# Designing a nanobody against ribonuclease P protein

The target is the ribonuclease P protein component from Candidatus Firestonebacteria.

Target sequence: MIDSLTSNEVKKLFEKGKRIRGRDISLIIGESGSGHFRFAVLPAKVKPAVKRNAVRRAVREAVRNLREELPKKKTAAIITSEKILKKSKEEILSIVKKMFTESGLL

Starting nanobody, numbered sequentially like the target: EVQLVESGGGLVQPGGSLRLSCAASGYTSEFVFMGWYRQAPGKGREFVAAITNDGDTFYADSVKGRFTISRDNSKNTVYLQMNSLRAEDTAVYYCAAESVDDDPKDYWGQGTQVTVSS

The predicted pose of the binder on its target:
Amino acid sequence: MIDSLTSNEVKKLFEKGKRIRGRDISLIIGESGSGHFRFAVLPAKVKPAVKRNAVRRAVREAVRNLREELPKKKTAAIITSEKILKKSKEEILSIVKKMFTESGLL
Amino acid sequence: EVQLVESGGGLVQPGGSLRLSCAASGYTSEFVFMGWYRQAPGKGREFVAAITNDGDTFYADSVKGRFTISRDNSKNTVYLQMNSLRAEDTAVYYCAAESVDDDPKDYWGQGTQVTVSS
């Protein structure tokens, strides 16, 4: 599992990404050529750097807890807002797991 | 209604430079990706560069070291500085953006012509 996207993966997300809207997070799902699950967390409508970093850390932690179950041939852009910070660590994991399951990543 | 409008294209000699701009209108939220594709005559559309709302940049191998993408998030505007231009960079350049108000969509501009010729 790698917390970054390559240029080719970004290209594929723009061209052929599967877009999935959720209440708390949204996903754009693409293909990985690296043999690892790769992802980026994109805080939407979050201006302060401290809050953007907090959003990234919270979602990264949830994704890290799922690492053994993640597909090695997929990428994801994970889009969320600072509202995710009002949730507990356990709630964030549940939200991410639910969305990954519904999108076919799990 | 979201509209992406490219500008800055033109005719330039090999080795020259151009700066493309793409301004978004009709959208009040932030794009999570903005970027550039190009299409040369008789070829398919080719990825050029992209930038995230956090400023992370991505480039096609063919343009690395010559092109620089940047953005002004306060204006939903993306730029492409193109240096050391070559004949093979001749193409129509399209701006693209990925919107997020919890419903990701892609948007495309109409394109601007870049011609690199002696």
């Amino acid at each position: 599992m790698i917390d970054s996207l390559t240029s080719n993966e970004v290209k594929k997300l723009f061209e052929k990404g599967k877009r999935i809207r959720g209440r708390d997070i949204s996903l754009i799902i693409g293909e990985s050529g690296s043999g690892h699950f790769r992802f980026a967390v994109l805080p939407a409508k979050v201006k302060p750097a401290v809050k953007r970093n907090a959003v990234r850390r919270a979602v990264r932690e949830a994704v890290r807890n799922l690492r053994e179950e993640l597909p090695k041939k997929k990428t994801a852009a994970i889009i969320t807002s600072e509202k995710i910070l009002k949730k507990s660590k356990e709630e964030i994991l549940s939200i991410v797991k639910k969305m990954f399951t519904e999108s076919g990543l799990l | 209604e979201v509209q992406l409008v490219e500008s800055g294209g033109g005719l330039v000699q090999p080795g020259g430079s151009l700066r493309l701009s793409c301004a978004a209108s009709g959208y009040t939220s932030e794009f999570v990706f903005m970027g550039w594709y190009r299409q040369a005559p008789g070829k398919g559309r080719e990825f050029v560069a992209a930038i995230t709302n956090d400023g992370d940049t991505f480039y096609a191998d063919s343009v690395k070291g010559r092109f620089t993408i940047s953005r002004d998030n306060s204006k939903n505007t993306v730029y492409l500085q193109m240096n050391s231009l070559r004949a093979e960079d001749t193409a129509v350049y399209y701006c693209a953006a990925e919107s997020v108000d919890d419903d990701p969509k892609d948007y495309w501009g109409q394109g601007t012509q870049v011609t690199v010729s002696s």

Every structure and effect described here is a model's prediction, untested by experiment.

## Across the CDR loops

What happens if the nanobody's phenylalanine 58 goes to tyrosine in CDR2, and aspartate 106 to histidine in CDR3? The pair comes out ahead in the prediction and becomes the running best. The starting design has no reliable placement on the target. Now Tyr58 rests against target Thr6, Ser7 and Val10, while His106 lies against target Phe14 and Arg19 and hydrogen-bonds to the arginine. Both swaps arrive together, so neither can claim the gain alone.

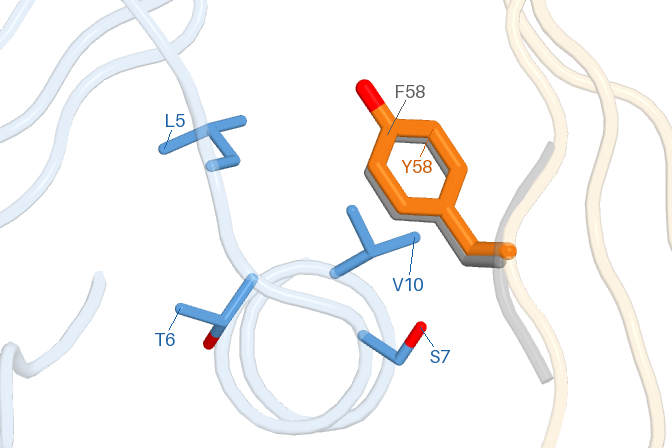
Phenylalanine 58 to tyrosine beside target Thr6, Ser7 and Val10, with the old side chain gray, the new one orange and target residues blue. Each close-up shows one of several predicted models, with close polar atoms joined by dashes; the text follows the consensus of the predictions, so the two can differ.

How about phenylalanine 33 to alanine in CDR1, together with glutamate 98 to tyrosine in CDR3? Predicted affinity is lower, and the variant has no dependable binding position. In the running best, Phe33 touches target Phe14 and Leu42, while Glu98 meets target Ile28 and forms a salt bridge with Arg19. Losing a hydrophobic ring or a charge pair could each be costly, and this trial cannot separate them.

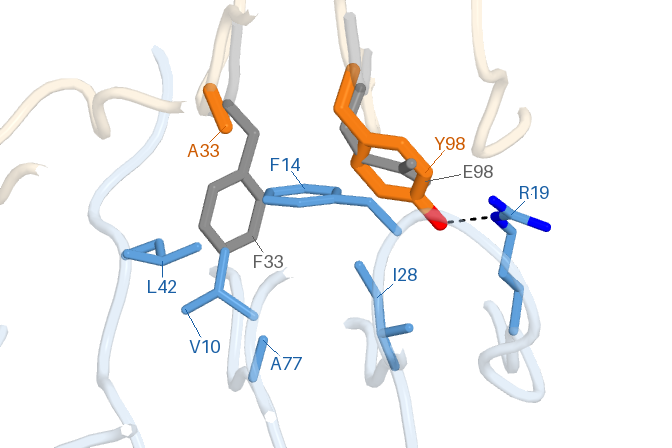
Phenylalanine 33 to alanine and glutamate 98 to tyrosine, with target Phe14, Arg19, Ile28 and Leu42.

Suppose tyrosine 58 goes to leucine and aspartate 103, in CDR3, to glutamate? The combination is expected to hurt. Leu58 keeps target Val10 but loses Thr6 and Ser7, while the longer Glu103 settles against target Arg21, which the aspartate only grazed. Elsewhere, binder Val32 and Phe47 gain contacts, and binder Ala50 leaves target Phe14. Leucine may cover the surface less well than a flat ring, though the second swap clouds that reading.

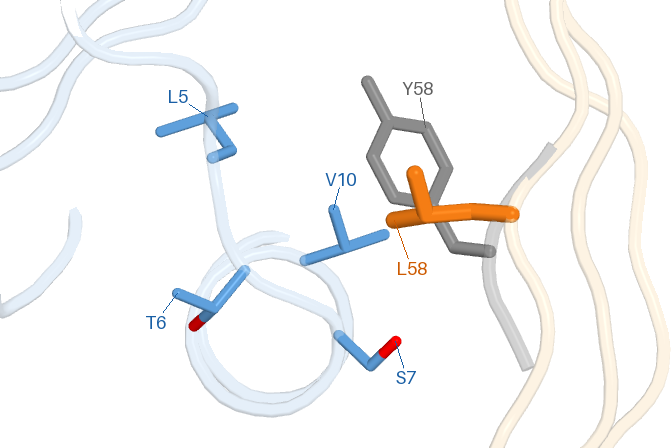
Tyrosine 58 to leucine, with target Thr6, Ser7 and Val10.

What follows from glutamate 30 to arginine in CDR1, plus aspartate 54 to alanine in CDR2? These swaps are expected to reduce affinity. Glu30 only brushed target Lys45, but Arg30 puts a positive charge close to that positive lysine. Ala54 gives up the aspartate's salt bridges with target Arg52 and Arg56, even as binder Asp56 picks up a bridge to Arg56. Both swaps remove negative charge facing a basic surface, so either may contribute.

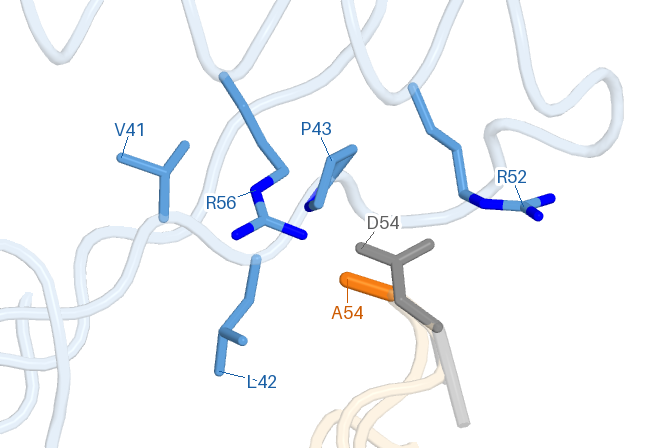
Aspartate 54 to alanine, with target Leu42, Pro43, Arg52 and Arg56.

## CDR1 and CDR2, from target Leu42 to Ser7

What does threonine 52 to asparagine do in CDR2? It is expected to enhance affinity, and it joins the running best. Both side chains sit against target Leu42, so the local contact does not explain the gain. Farther away, the binder's framework Tyr37 gains a hydrogen bond to target Glu15, while binder Tyr58 loses target Thr6. The nanobody may be seating itself a little differently.

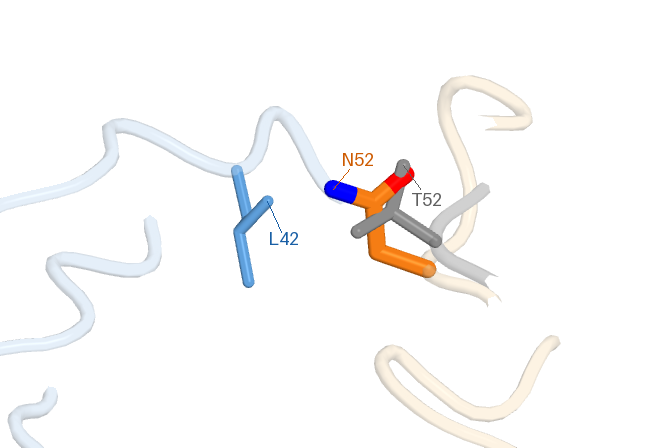
Threonine 52 to asparagine, beside target Leu42.

And glutamate 30 to methionine, on its own? This one comes out behind in the prediction. Glu30 skims target Pro43, Ala44 and Lys45, whereas Met30 finds no lasting contact. Even a loosely placed carboxylate can be attracted to a nearby lysine, which may be why the neutral replacement fares worse.

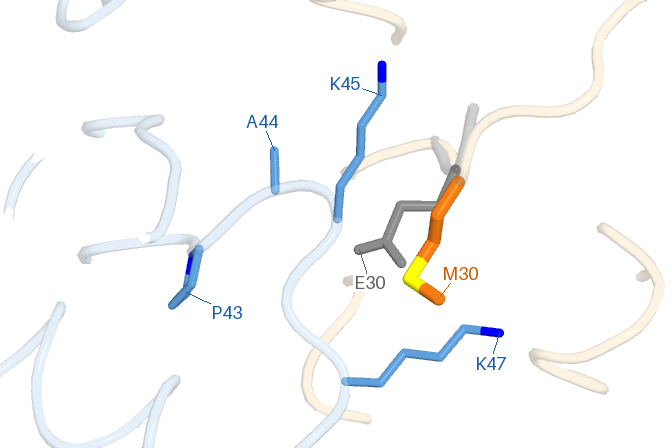
Glutamate 30 to methionine, near target Pro43, Ala44 and Lys45.

What is the effect of valine 32 to alanine in CDR1? Predicted affinity falls. Val32 rests on target Ile79, while the shorter Ala32 loses that contact and only grazes Leu42. Binder Tyr58 regains target Thr6, but the valine's branched hydrophobic side chain appears to be worth more.

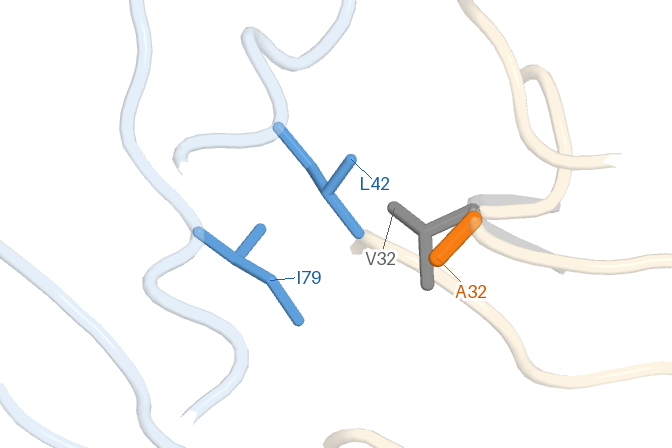
Valine 32 to alanine, with target Leu42 and Ile79.

Next door, how does phenylalanine 33 to isoleucine fare? It is expected to hurt. Phe33 spans target Val10, Phe14 and Leu42, but Ile33 reaches only Phe14, and binder Tyr37 loses its hydrogen bond to target Glu15. Both side chains are hydrophobic, so the ring's breadth and shape probably make the difference.

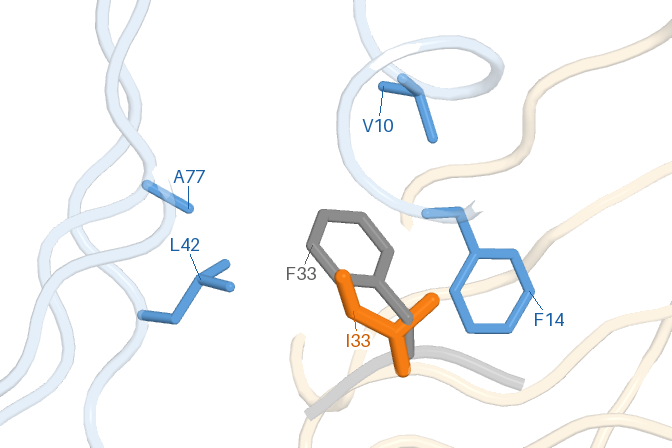
Phenylalanine 33 to isoleucine, with target Val10, Phe14 and Leu42.

What if asparagine 52 goes to tryptophan? Predicted affinity is far lower. Asn52 fits against target Leu42, but with Trp52 the nanobody can no longer be placed with confidence. Threonine and asparagine are both accommodated here, which suggests a space too tight for a bulky indole.

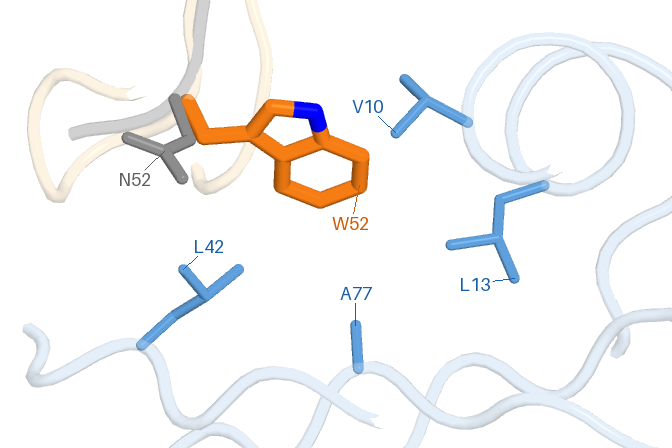
Asparagine 52 to tryptophan, laid onto the earlier design's pose, with target Val10, Leu13, Leu42 and Ala77.

Where does tyrosine 58 to threonine lead? The variant comes out far behind in the prediction. Tyr58 lies against target Ser7 and Val10, whereas the threonine version has no trustworthy docking position. Threonine offers a hydroxyl but no ring, so the ring's broad surface is probably what is missed.

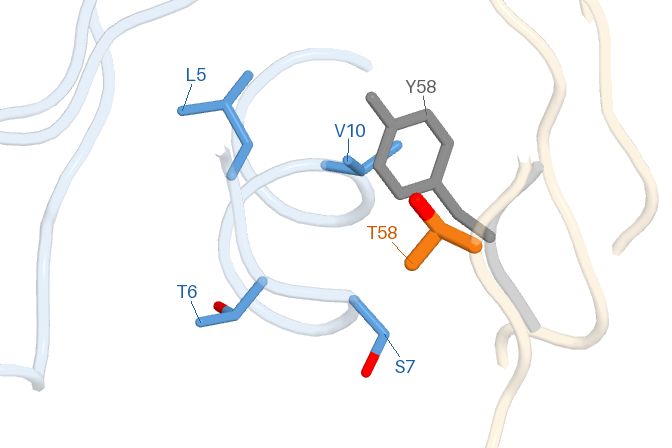
Tyrosine 58 to threonine, with target Ser7 and Val10.

## CDR3 around target Phe14 and Arg19

How does the design respond to glutamate 98 to tryptophan? Predicted affinity is about the same, and the running best keeps its glutamate. Glu98 touches target Phe14 and forms a salt bridge with Arg19. Trp98 gives up the bridge but lies against Phe14, Arg19 and Ile28, and binder His106 gains a hydrogen bond to the backbone of target Phe14. The new contacts seem to offset the lost charge pair.

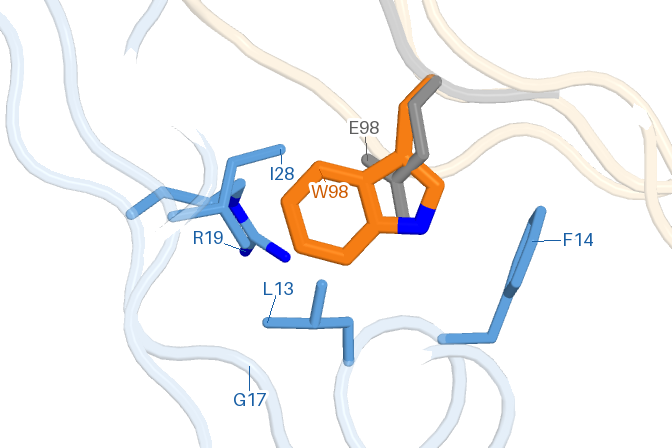
Glutamate 98 to tryptophan, with target Phe14, Arg19 and Ile28.

What about lysine 105 to serine, farther along CDR3? The swap is expected to help and is carried into the running best. Old and new side chains alike make only glancing contact with target Arg19, while the backbone of binder Asp101 gains a hydrogen bond to target Arg21. Removing a positive charge near these arginines plausibly eases repulsion and lets the loop settle.

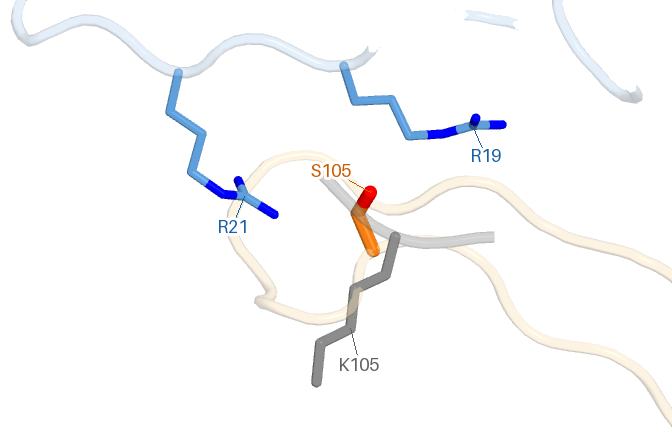
Lysine 105 to serine, near target Arg19 and Arg21.

Now, what comes of glutamate 98 to isoleucine? Predicted affinity is higher, so Ile98 enters the running best. The salt bridge with target Arg19 goes, and the isoleucine nestles among target Leu13, Phe14 and Ile28. Binder Phe33 adds contacts with target Leu13 and Ala77, and the Ser99 backbone hydrogen-bonds to target Arg19. In exchange, binder Asp101 loses a salt bridge with target Lys45, and Asp102 a backbone hydrogen bond to target Arg21. Since tryptophan only broke even, a compact hydrophobic side chain seems to suit this patch.

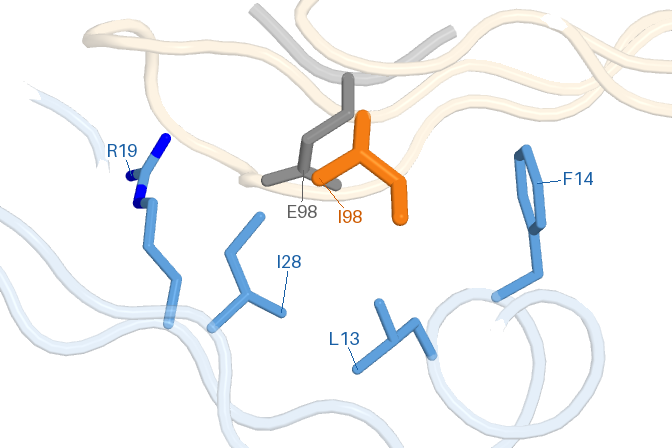
Glutamate 98 to isoleucine, with target Leu13, Phe14, Arg19 and Ile28.

## CDR2 beside target Ser7

With CDR3 altered, what does tyrosine 58 to threonine do now? It is again expected to reduce affinity sharply. Thr58 keeps target Ser7 but loses Val10. The hydrogen bonds from binder Tyr37 to target Glu15 and from the binder's Tyr59 backbone to target Ser7 also disappear, suggesting that the ring helps position a wider stretch of the interface.

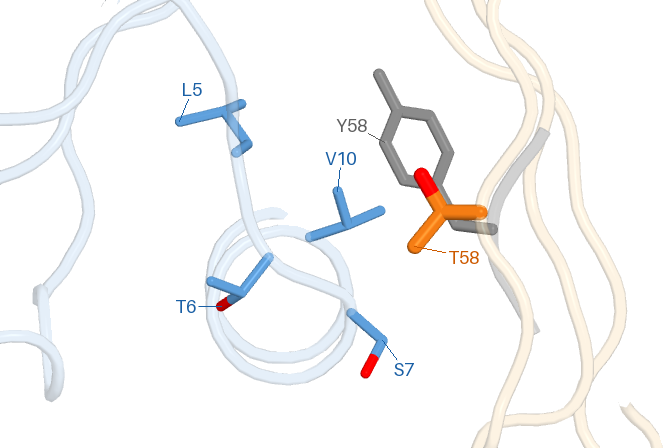
Tyrosine 58 to threonine in the updated design, with target Ser7 and Val10.

And tyrosine 58 to phenylalanine, the starting residue? Predicted affinity is essentially unchanged, and tyrosine stays. Phe58 touches target Ser7 and Val10 just as Tyr58 does, so the ring appears to matter more than the hydroxyl. That hints that His106 drove the first trial's gain, although the design has changed since and His106 is never tried alone.

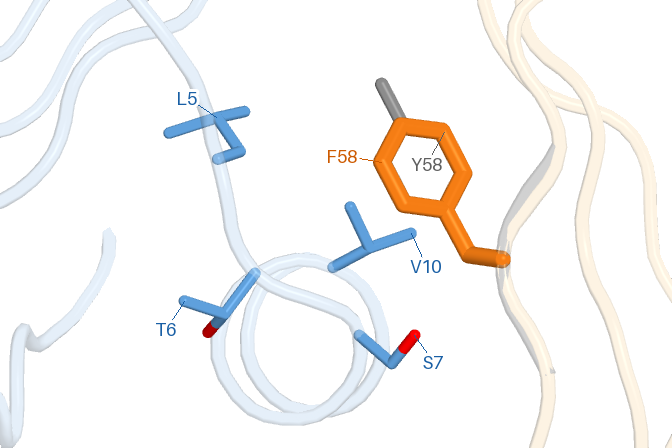
Tyrosine 58 to phenylalanine, with target Ser7 and Val10.

What happens when the neighboring tyrosine 59 goes to phenylalanine? The two designs come out about level in the prediction, and the running best stands. Either residue hydrogen-bonds to target Ser7 through its backbone, which needs no side-chain hydroxyl. Binder Val100 loses contact with target Ala44, with no evident cost.

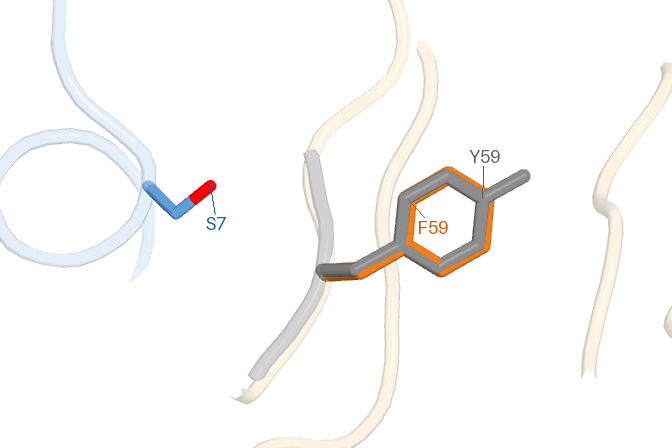
Tyrosine 59 to phenylalanine, beside target Ser7.

## CDR3 beside target Arg21

What does aspartate 101 to glycine bring? It is expected to hurt. Asp101 hydrogen-bonds to target Arg21 through its backbone, yet Gly101 hardly reaches that arginine, and binder Val100 loses its backbone hydrogen bond to target Arg19. Glycine may leave the loop too flexible to hold these bonds, and it also removes a negative charge near the arginines.

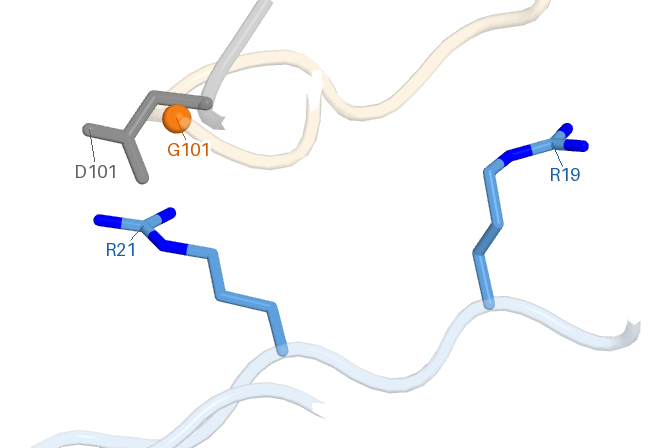
Aspartate 101 to glycine, with target Arg19 and Arg21.

## What this target wants from a binder

The best design overall carries Asn52, Tyr58, Ile98, Ser105 and His106. It comes out far ahead of the start in the prediction, with a confidently modelled interface.

Final sequence: EVQLVESGGGLVQPGGSLRLSCAASGYTSEFVFMGWYRQAPGKGREFVAAINNDGDTYYADSVKGRFTISRDNSKNTVYLQMNSLRAEDTAVYYCAAISVDDDPSHYWGQGTQVTVSS

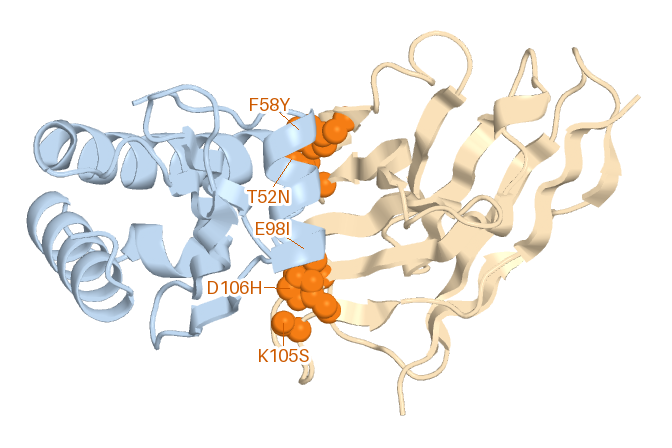
The final complex, with the target pale blue, the binder pale orange and side chains that differ from the start as orange spheres.

The predictions favor a hydrophobic center on target Val10, Leu13, Phe14, Ile28, Leu42 and Ile79. The binder supplies it with a broad ring at 33 and branched side chains at 32 and 98, with His106 also against target Phe14. Binder position 58 does best with an aromatic ring over target Ser7 and Val10, with or without a hydroxyl, and position 52 with a modest side chain such as asparagine.

Around that center, the predictions favor acidic or small polar residues facing the target's positive charges. Binder Glu30 hydrogen-bonds to the backbone of target Lys45, binder Asp54 pairs with target Arg52 and Arg56, and binder Asp103 with target Arg19 and Arg21. Beside those last arginines, binder Ser105 and Asp101 accompany a CDR3 that grips through its backbone.

The predictions disfavor smaller side chains at binder positions 32, 33 and 58, great bulk at 52, glycine at 101, a positive charge at 105 and loss of the glutamate at 30.